User: The target is the wheat (Triticum aestivum) Bowman-Birk type trypsin inhibitor: EEAMPSAWPCCDECGTCTRMIPPRCTCMDVSPSGCHPACKNCVQTTLGGRDVFWCMLRIENFCKRRCTPAR

The starting antibody Fv, numbered sequentially along each chain, is: VH: EVQLVQSGAEVKKPGSSVKVSCKASGYTFSDLDISWVRQAPGQGLEWMGVIILRYDLTNYAQKFQGRVTITADESTSTAYMELSSLRSEDTAVYYCARELPGRTFTIAYWGQGTLVTVSS VL: NFMLTQPHSVSESPGKTVTISCTRSSGSSDDGSYQWYQQRPGSAPTTVIYEDDKRPSGVPDRFSGSIDSSSNSASLTISGLKTEDEADYYCQSADDPLMTVVFGGGTKLTVL

Predicted starting complex, target first:
């Protein structure tokens, strides 16, 4: 069995986070091609005239680390 | 020091459009999320929409969908908000506001405001 | 989609403590992040609290924020009131599923 991917969750555009430890956060990262395979609620939506996929979850440590090098 | 400097006051006729600019200084522009918020005389703050520059993604409040367009020009570090089909009810001070880096929807820094008057 | 309700006005004497509430109409206040803005007449808003209870540099520690799950609300507390605290105060949160920002209606604080 493959362990929960340690490279995901990650987030570059952190949404809101609860005050819990570890915090549960949303992530506003979007993709035109889909969500990470571990995302159990991948939603396709239209924002600003563009179709994008968004992982619509609030999960622990979504914002603990970035997906890309620091901005 | 973060500064958001907006264009000057405008007087418009009903049915026309207005485009307000918001120049960001002191920061790398492409890292910004910029919201636009308006305030009618004697009224509260009303969120209009956001541009998330990382993804060139805009989202608008339902009330303004179809009338508002938010854009940005990275070469001049300037965001724009254009509101079309103006009515007298659109008379307000329009603010741009910058969100904290990597913290979408945490509005932290405000421009000085731009008064737009729509007179019939 | 939810609303944030604030009292229209509050007043209190210098040196005392005031608390301004921000009640969320649906969903849990524990699932949100709350900001508070001060706006003096003729001026742009300025942030006094972000992410529920954090103060920007330069904001005195007599400003504090909190969340009360039982009343589904966020609160701004100002202790040791000064006349310069007289202003309008707005709470703000986000509707993450809609990718939108929600403001409270604002509270006028009078320091008498």
């Amino acid at each position: 069995e493959e362990a929960m991917p340690s490279a995901w969750p990650c987030c570059d555009e952190c949404g809101t986070c609860t005050r819990m430890i570890p915090p549960r956060c949303t992530c506003m990262d979007v993709s035109p091609s889909g969500c990470h395979p571990a995302c159990k609620n991948c939603v396709q939506t239209t924002l600003g005239g563009r179709d994008v996929f968004w992982c619509m979850l609030r999960i622990e440590n979504f914002c603990k680390r970035r997906c890309t090098p620091a901005r | 020091e973060v500064q958001l400097v907006q264009s000057g006051a405008e007087v418009k006729k009903p049915g026309s459009s207005v485009k307000v600019s918001c120049k960001a200084s002191g920061y790398t522009f492409s890292d910004l999320d910029i919201s636009w918020v308006r305030q009618a005389p004697g009224q509260g703050l009303e969120w209009m929409g956001v541009i998330i520059l990382r993804y060139d993604l805009t989202n608008y409040a339902q009330k303004f969908q179809g009338r508002v367009t938010i854009t940005a020009d990275e070469s001049t570090s300037t965001a724009y908000m254009e509101l079309s089909s103006l009515r007298s009810e659109d008379t307000a001070v329009y603010y741009c506001a910058r969100e904290l880096p990597g913290r979408t929807f945490t509005i932290a820094y405000w421009g000085q405001g731009t008064l737009v008057t729509v007179s019939s | 989609n939810f609303m944030l309700t604030q009292p229209h006005s509050v007043s209190e004497s210098p040196g005392k403590t005031v608390t301004i509430s921000c009640t969320r109409s649906s969903g849990s206040s524990d699932d949100g992040s709350y900001q508070w803005y001060q706006q003096r007449p003729g001026s742009a808003p300025t942030t006094v609290i972000y992410e529920d209870d954090k103060r920007p540099s330069g904001v005195p520690d007599r400003f504090s924020g909190s969340i009360d799950s039982s009343s589904n609300s966020a609160s701004l507390t100002i202790s040791g009131l000064k006349t310069e605290d007289e202003a309008d105060y707005y709470c703000q949160s986000a509707d993450d599923p809609l990718m939108t920002v929600v403001f409270g209606g604002g509270t006028k604080l009078t320091v008498l």

Reply: All structures and binding changes here are computed predictions, not laboratory measurements.

User: Round 1 makes H:Y55F in the heavy chain and L:S33E in the light. Weaker or stronger?

Reply: Stronger, as predicted, so this becomes the parent sequence. In CDR-L1, L:S33 only grazes target residues T16 and C17 (target residues carry no prefix); the longer glutamate lies against both and hydrogen-bonds to the C17 backbone. In CDR-H2, H:F55 still meets E13 and D29 but loses V30 and the tyrosine's hydrogen bond to D29. Neither edit can be credited alone.

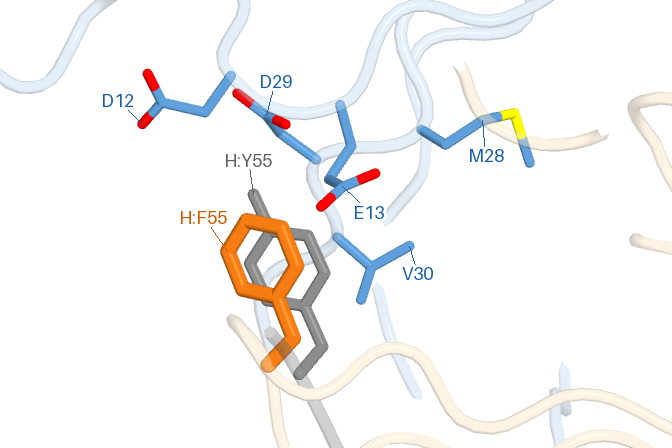
H:Y55F near E13, D29 and V30, with the old side chain gray, the new one orange and target residues blue. Throughout, dashed lines are the polar contacts of just the one model drawn; the text follows the consensus of the predictions, so the two can differ.

User: Would you keep or drop H:D56W with H:T104V?

Reply: Either way; predicted binding holds, and the parent sequence stays. Tryptophan preserves H:D56's backbone hydrogen bond to R50. In CDR-H3, valine trades threonine's hydrogen bond to E13 for packing, while retaining C14 and M28.

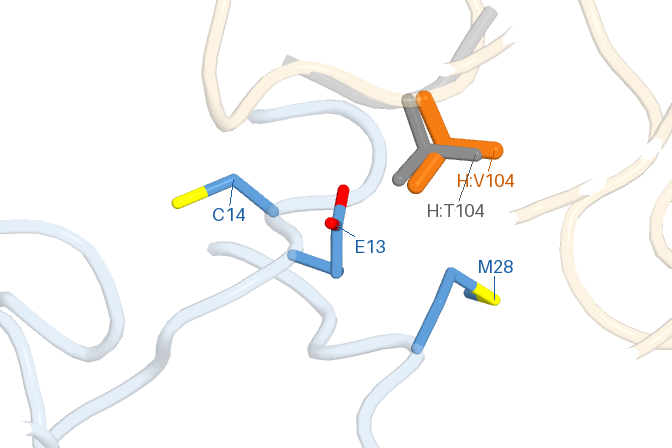
H:T104V beside E13, C14 and M28.

User: Might L:G32W with L:D96I bind more poorly?

Reply: Yes, far poorer binding is expected. In the parent sequence, L:G32 skims C17, while L:D96 in CDR-L3 hydrogen-bonds to T16 and T26. Isoleucine's side chain cannot make those bonds, and tryptophan may crowd CDR-L1. Both explanations are inferences, since this variant has no reliably modelled position on the target.

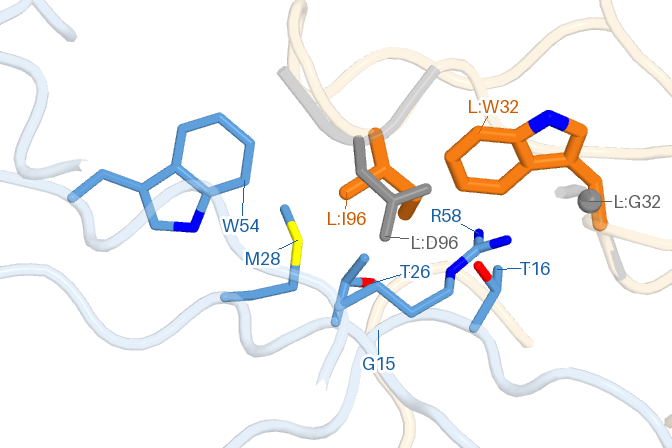
L:D96I and L:G32W, with T16, T26, M28 and R58.

User: Do H:T58W and L:S29D undermine what the parent sequence does well?

Reply: Yes, slightly, in the prediction. H:W58 keeps threonine's backbone bond with G48 and adds packing there, while light position 29 makes no stable contact either way. Elsewhere, H:D56 gains a salt bridge to R50, but H:R54 loses packing on E13, H:R103 leaves C14 and L:D31 releases R58, which may tip the balance.

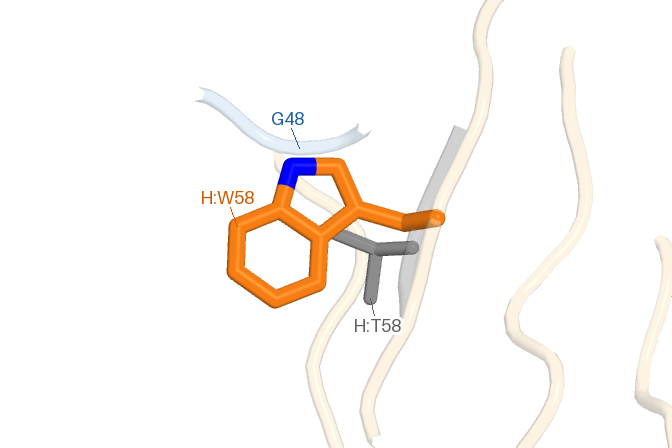
H:T58W next to G48.

User: If L:D52Y and L:L98W were adopted, would they be worth keeping?

Reply: Not especially; modelled binding barely changes. In CDR-L2, tyrosine exchanges aspartate's salt bridge with R19 for broader packing along C17, T18 and R19 and a hydrogen bond to the C17 backbone. L:W98, like the leucine, only brushes the target around L47.

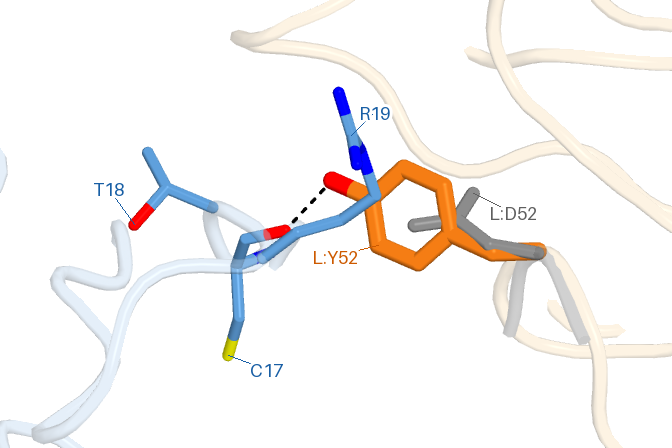
L:D52Y alongside C17, T18 and R19.

User: Weaker or stronger with H:D33N, H:L57V and H:F105L?

Reply: Stronger by prediction, and all three enter the parent sequence. In CDR-H1, H:D33 places a negative charge near E13; neutral asparagine hydrogen-bonds to it instead. H:V57 rests on V30 and L47, where leucine meets L47 and R50. H:L105 gives up most of phenylalanine's contact with M28. Relieved repulsion is a plausible cause, though no variant isolates it.

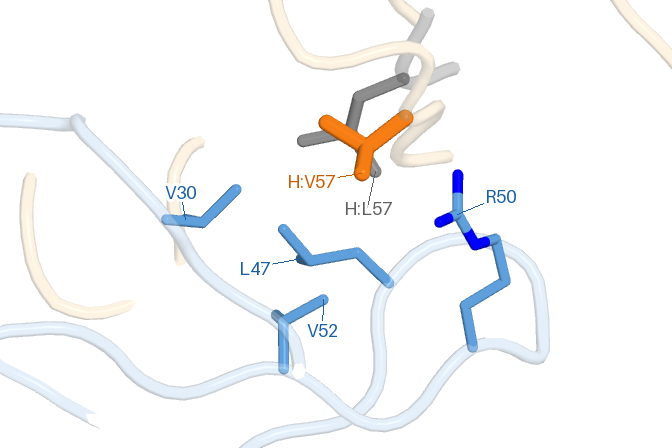
H:L57V among V30, L47, R50 and V52.

User: Would you keep or drop H:I52L with L:G32S?

Reply: Either way; computed binding doesn't shift, so neither carries forward. In CDR-H2, leucine loses isoleucine's packing against E13 and scarcely reaches V30. L:S32, like glycine, stays at the fringe near C17.

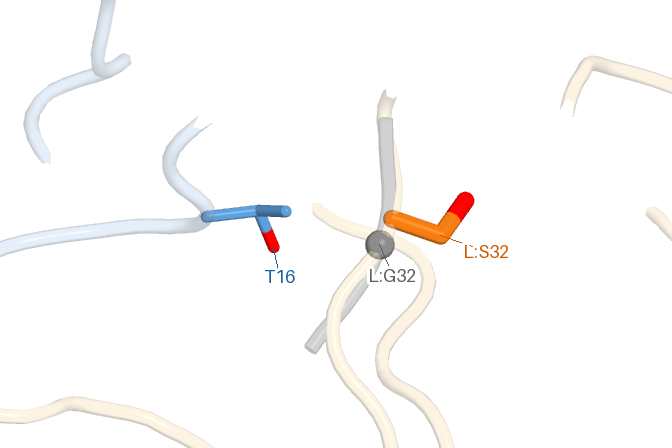
L:G32S near T16.

User: Might L:G32S bind more poorly when paired with H:T106E?

Reply: No; binding is expected to match the parent sequence. L:S32 now makes a backbone hydrogen bond to R19, while heavy position 106 in CDR-H3 has no lasting contact as either residue. L:D96 loses its salt bridge to R58 without an evident net cost.

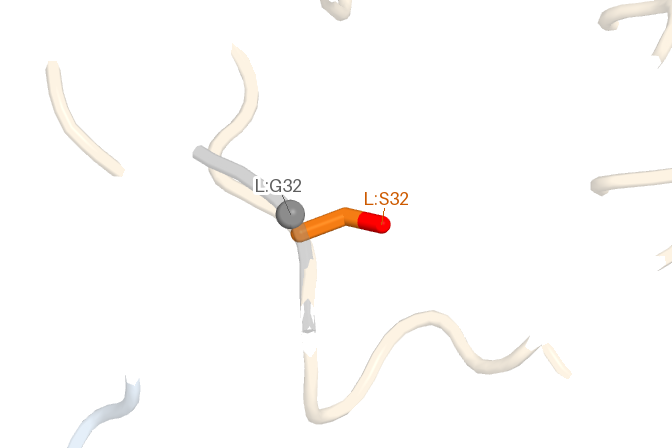
L:G32S, with no target residue close enough to draw.

User: Do H:G102W and L:D31N undermine the parent sequence?

Reply: No, predicted binding keeps pace, and the parent sequence stands. H:W102 retains glycine's backbone bond with C14, adds a hydrogen bond to the C11 backbone and lies against D12, C14, C63 and R66. L:N31 keeps the backbone bond to R58 and adds one to T16. The contacts don't explain why so much added surface brings no gain.

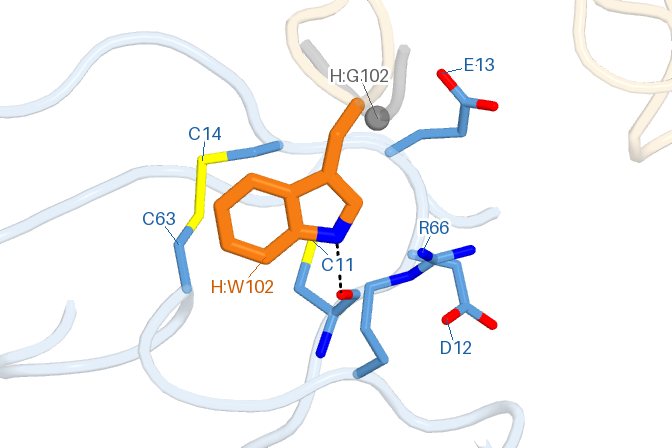
H:G102W with C11, D12, C14, C63 and R66.

User: Would H:L32H and L:S29I be worth keeping?

Reply: Yes, predicted binding improves, and both join the parent sequence. L:I29 makes a backbone hydrogen bond to R19 that serine lacks, while heavy position 32 in CDR-H1 has no stable contact before or after. Since the new bond uses the backbone, the benefit may come indirectly from loop shape, through either edit.

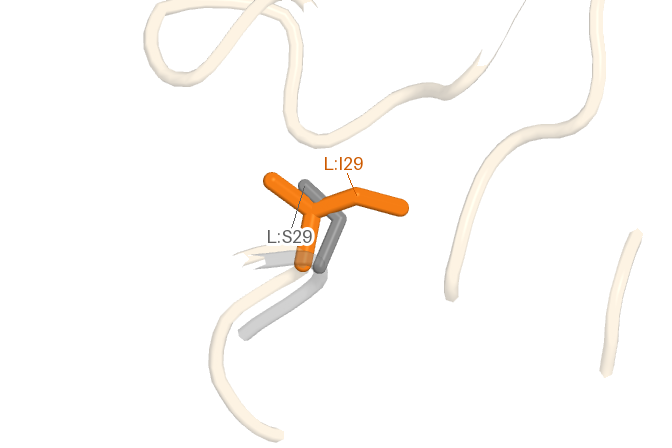
L:S29I, with no target residue within drawing range.

User: Weaker or stronger with H:I52L, H:E99A and H:T106E?

Reply: Neither, as modelled. Alanine removes the negative charge of H:E99 near E13, but H:L52 again forfeits packing on E13, and H:E106 merely grazes G15. These effects may cancel.

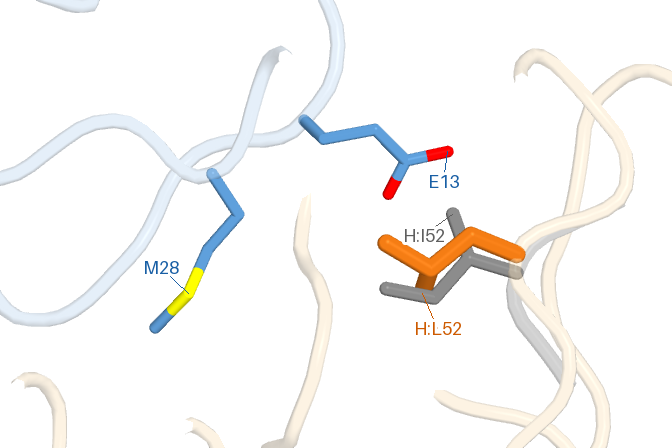
H:I52L with E13 and M28.

User: Would you keep or drop H:F55W with L:D96S?

Reply: Drop it; predicted binding suffers greatly. H:W55 covers E13, D29 and V30 as phenylalanine does. L:S96 still hydrogen-bonds to T16 and T26, but lacks aspartate's bond to the T16 backbone, its packing on T16 and M28, and its salt bridge with R58. Together with round 3, this suggests L:D96 matters, although each replacement comes with a tryptophan elsewhere.

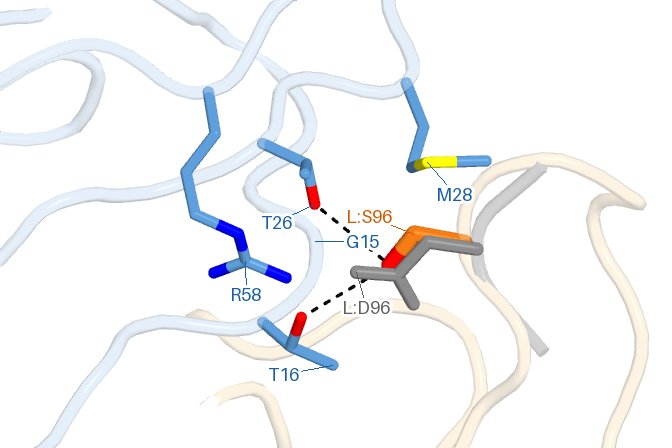
L:D96S among T16, T26, M28 and R58.

User: Might H:L100F with H:T106E bind more poorly?

Reply: No; similar binding is expected. Neither CDR-H3 position engages the target consistently, before or after. L:D96 again loses its R58 salt bridge, so that bridge alone seems unlikely to explain the previous round.

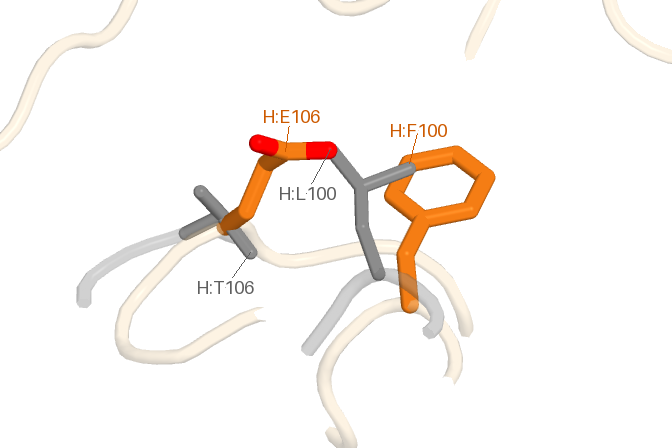
H:L100F and H:T106E, with no target residue near enough to show.

User: Does H:L100F with L:G32S undermine the parent sequence?

Reply: No, it keeps pace in the prediction. Heavy position 100 remains unengaged, and L:S32 makes the same backbone hydrogen bond to R19 as glycine, an interaction that needs no side chain.

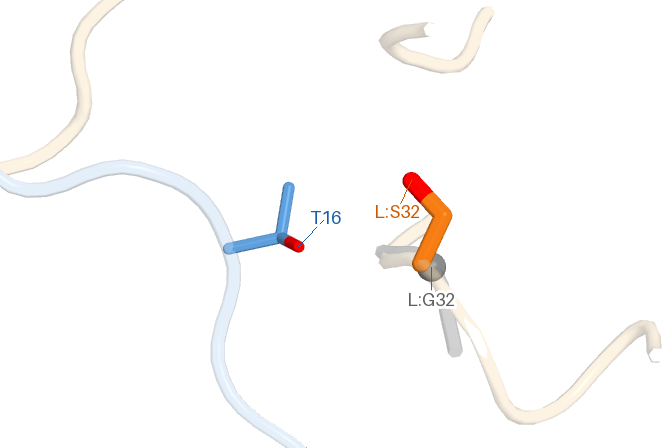
L:G32S beside T16.

User: Which design ranks highest overall?

Reply: The parent sequence from round 10, predicted to bind far better than the start. It carries H:L32H, H:D33N, H:Y55F, H:L57V, H:F105L, L:S29I and L:S33E: VH: EVQLVQSGAEVKKPGSSVKVSCKASGYTFSDHNISWVRQAPGQGLEWMGVIILRFDVTNYAQKFQGRVTITADESTSTAYMELSSLRSEDTAVYYCARELPGRTLTIAYWGQGTLVTVSS VL: NFMLTQPHSVSESPGKTVTISCTRSSGSIDDGEYQWYQQRPGSAPTTVIYEDDKRPSGVPDRFSGSIDSSSNSASLTISGLKTEDEADYYCQSADDPLMTVVFGGGTKLTVL

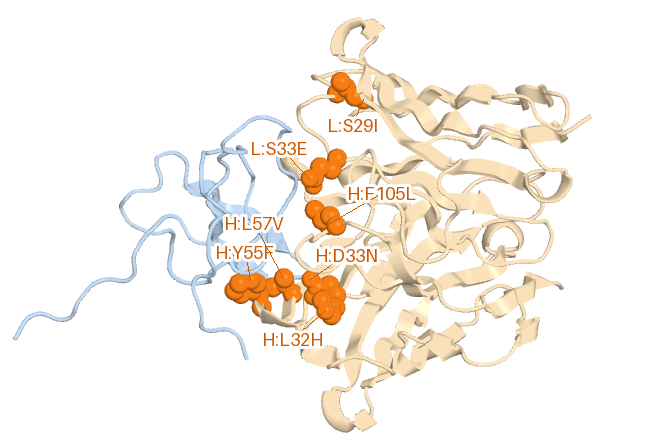
The final complex, with the target pale blue, the binder pale orange and side chains that differ from the start as orange spheres.

User: What does this target want from a binder?

Reply: The predictions favor hydrogen-bond donors and positive charge around E13, supplied by H:N33, H:T104 and H:R54. Nonpolar H:F55, H:V57, H:L105 and L:M99 cover the patch formed by M28, V30, L47 and W54. Acidic H:D56 pairs with R50, L:D30 and L:D52 pair with R19, and the long L:E33 reaches T16 and C17, while the CDR-L1 backbone also holds R19.

They also favor retaining aspartate at L:D96, between T16, T26 and R58: both variants replacing it fare far worse, though their partner edits may share the blame. Avoid relying on bulk alone, since none of the variants adding tryptophan improves predicted binding.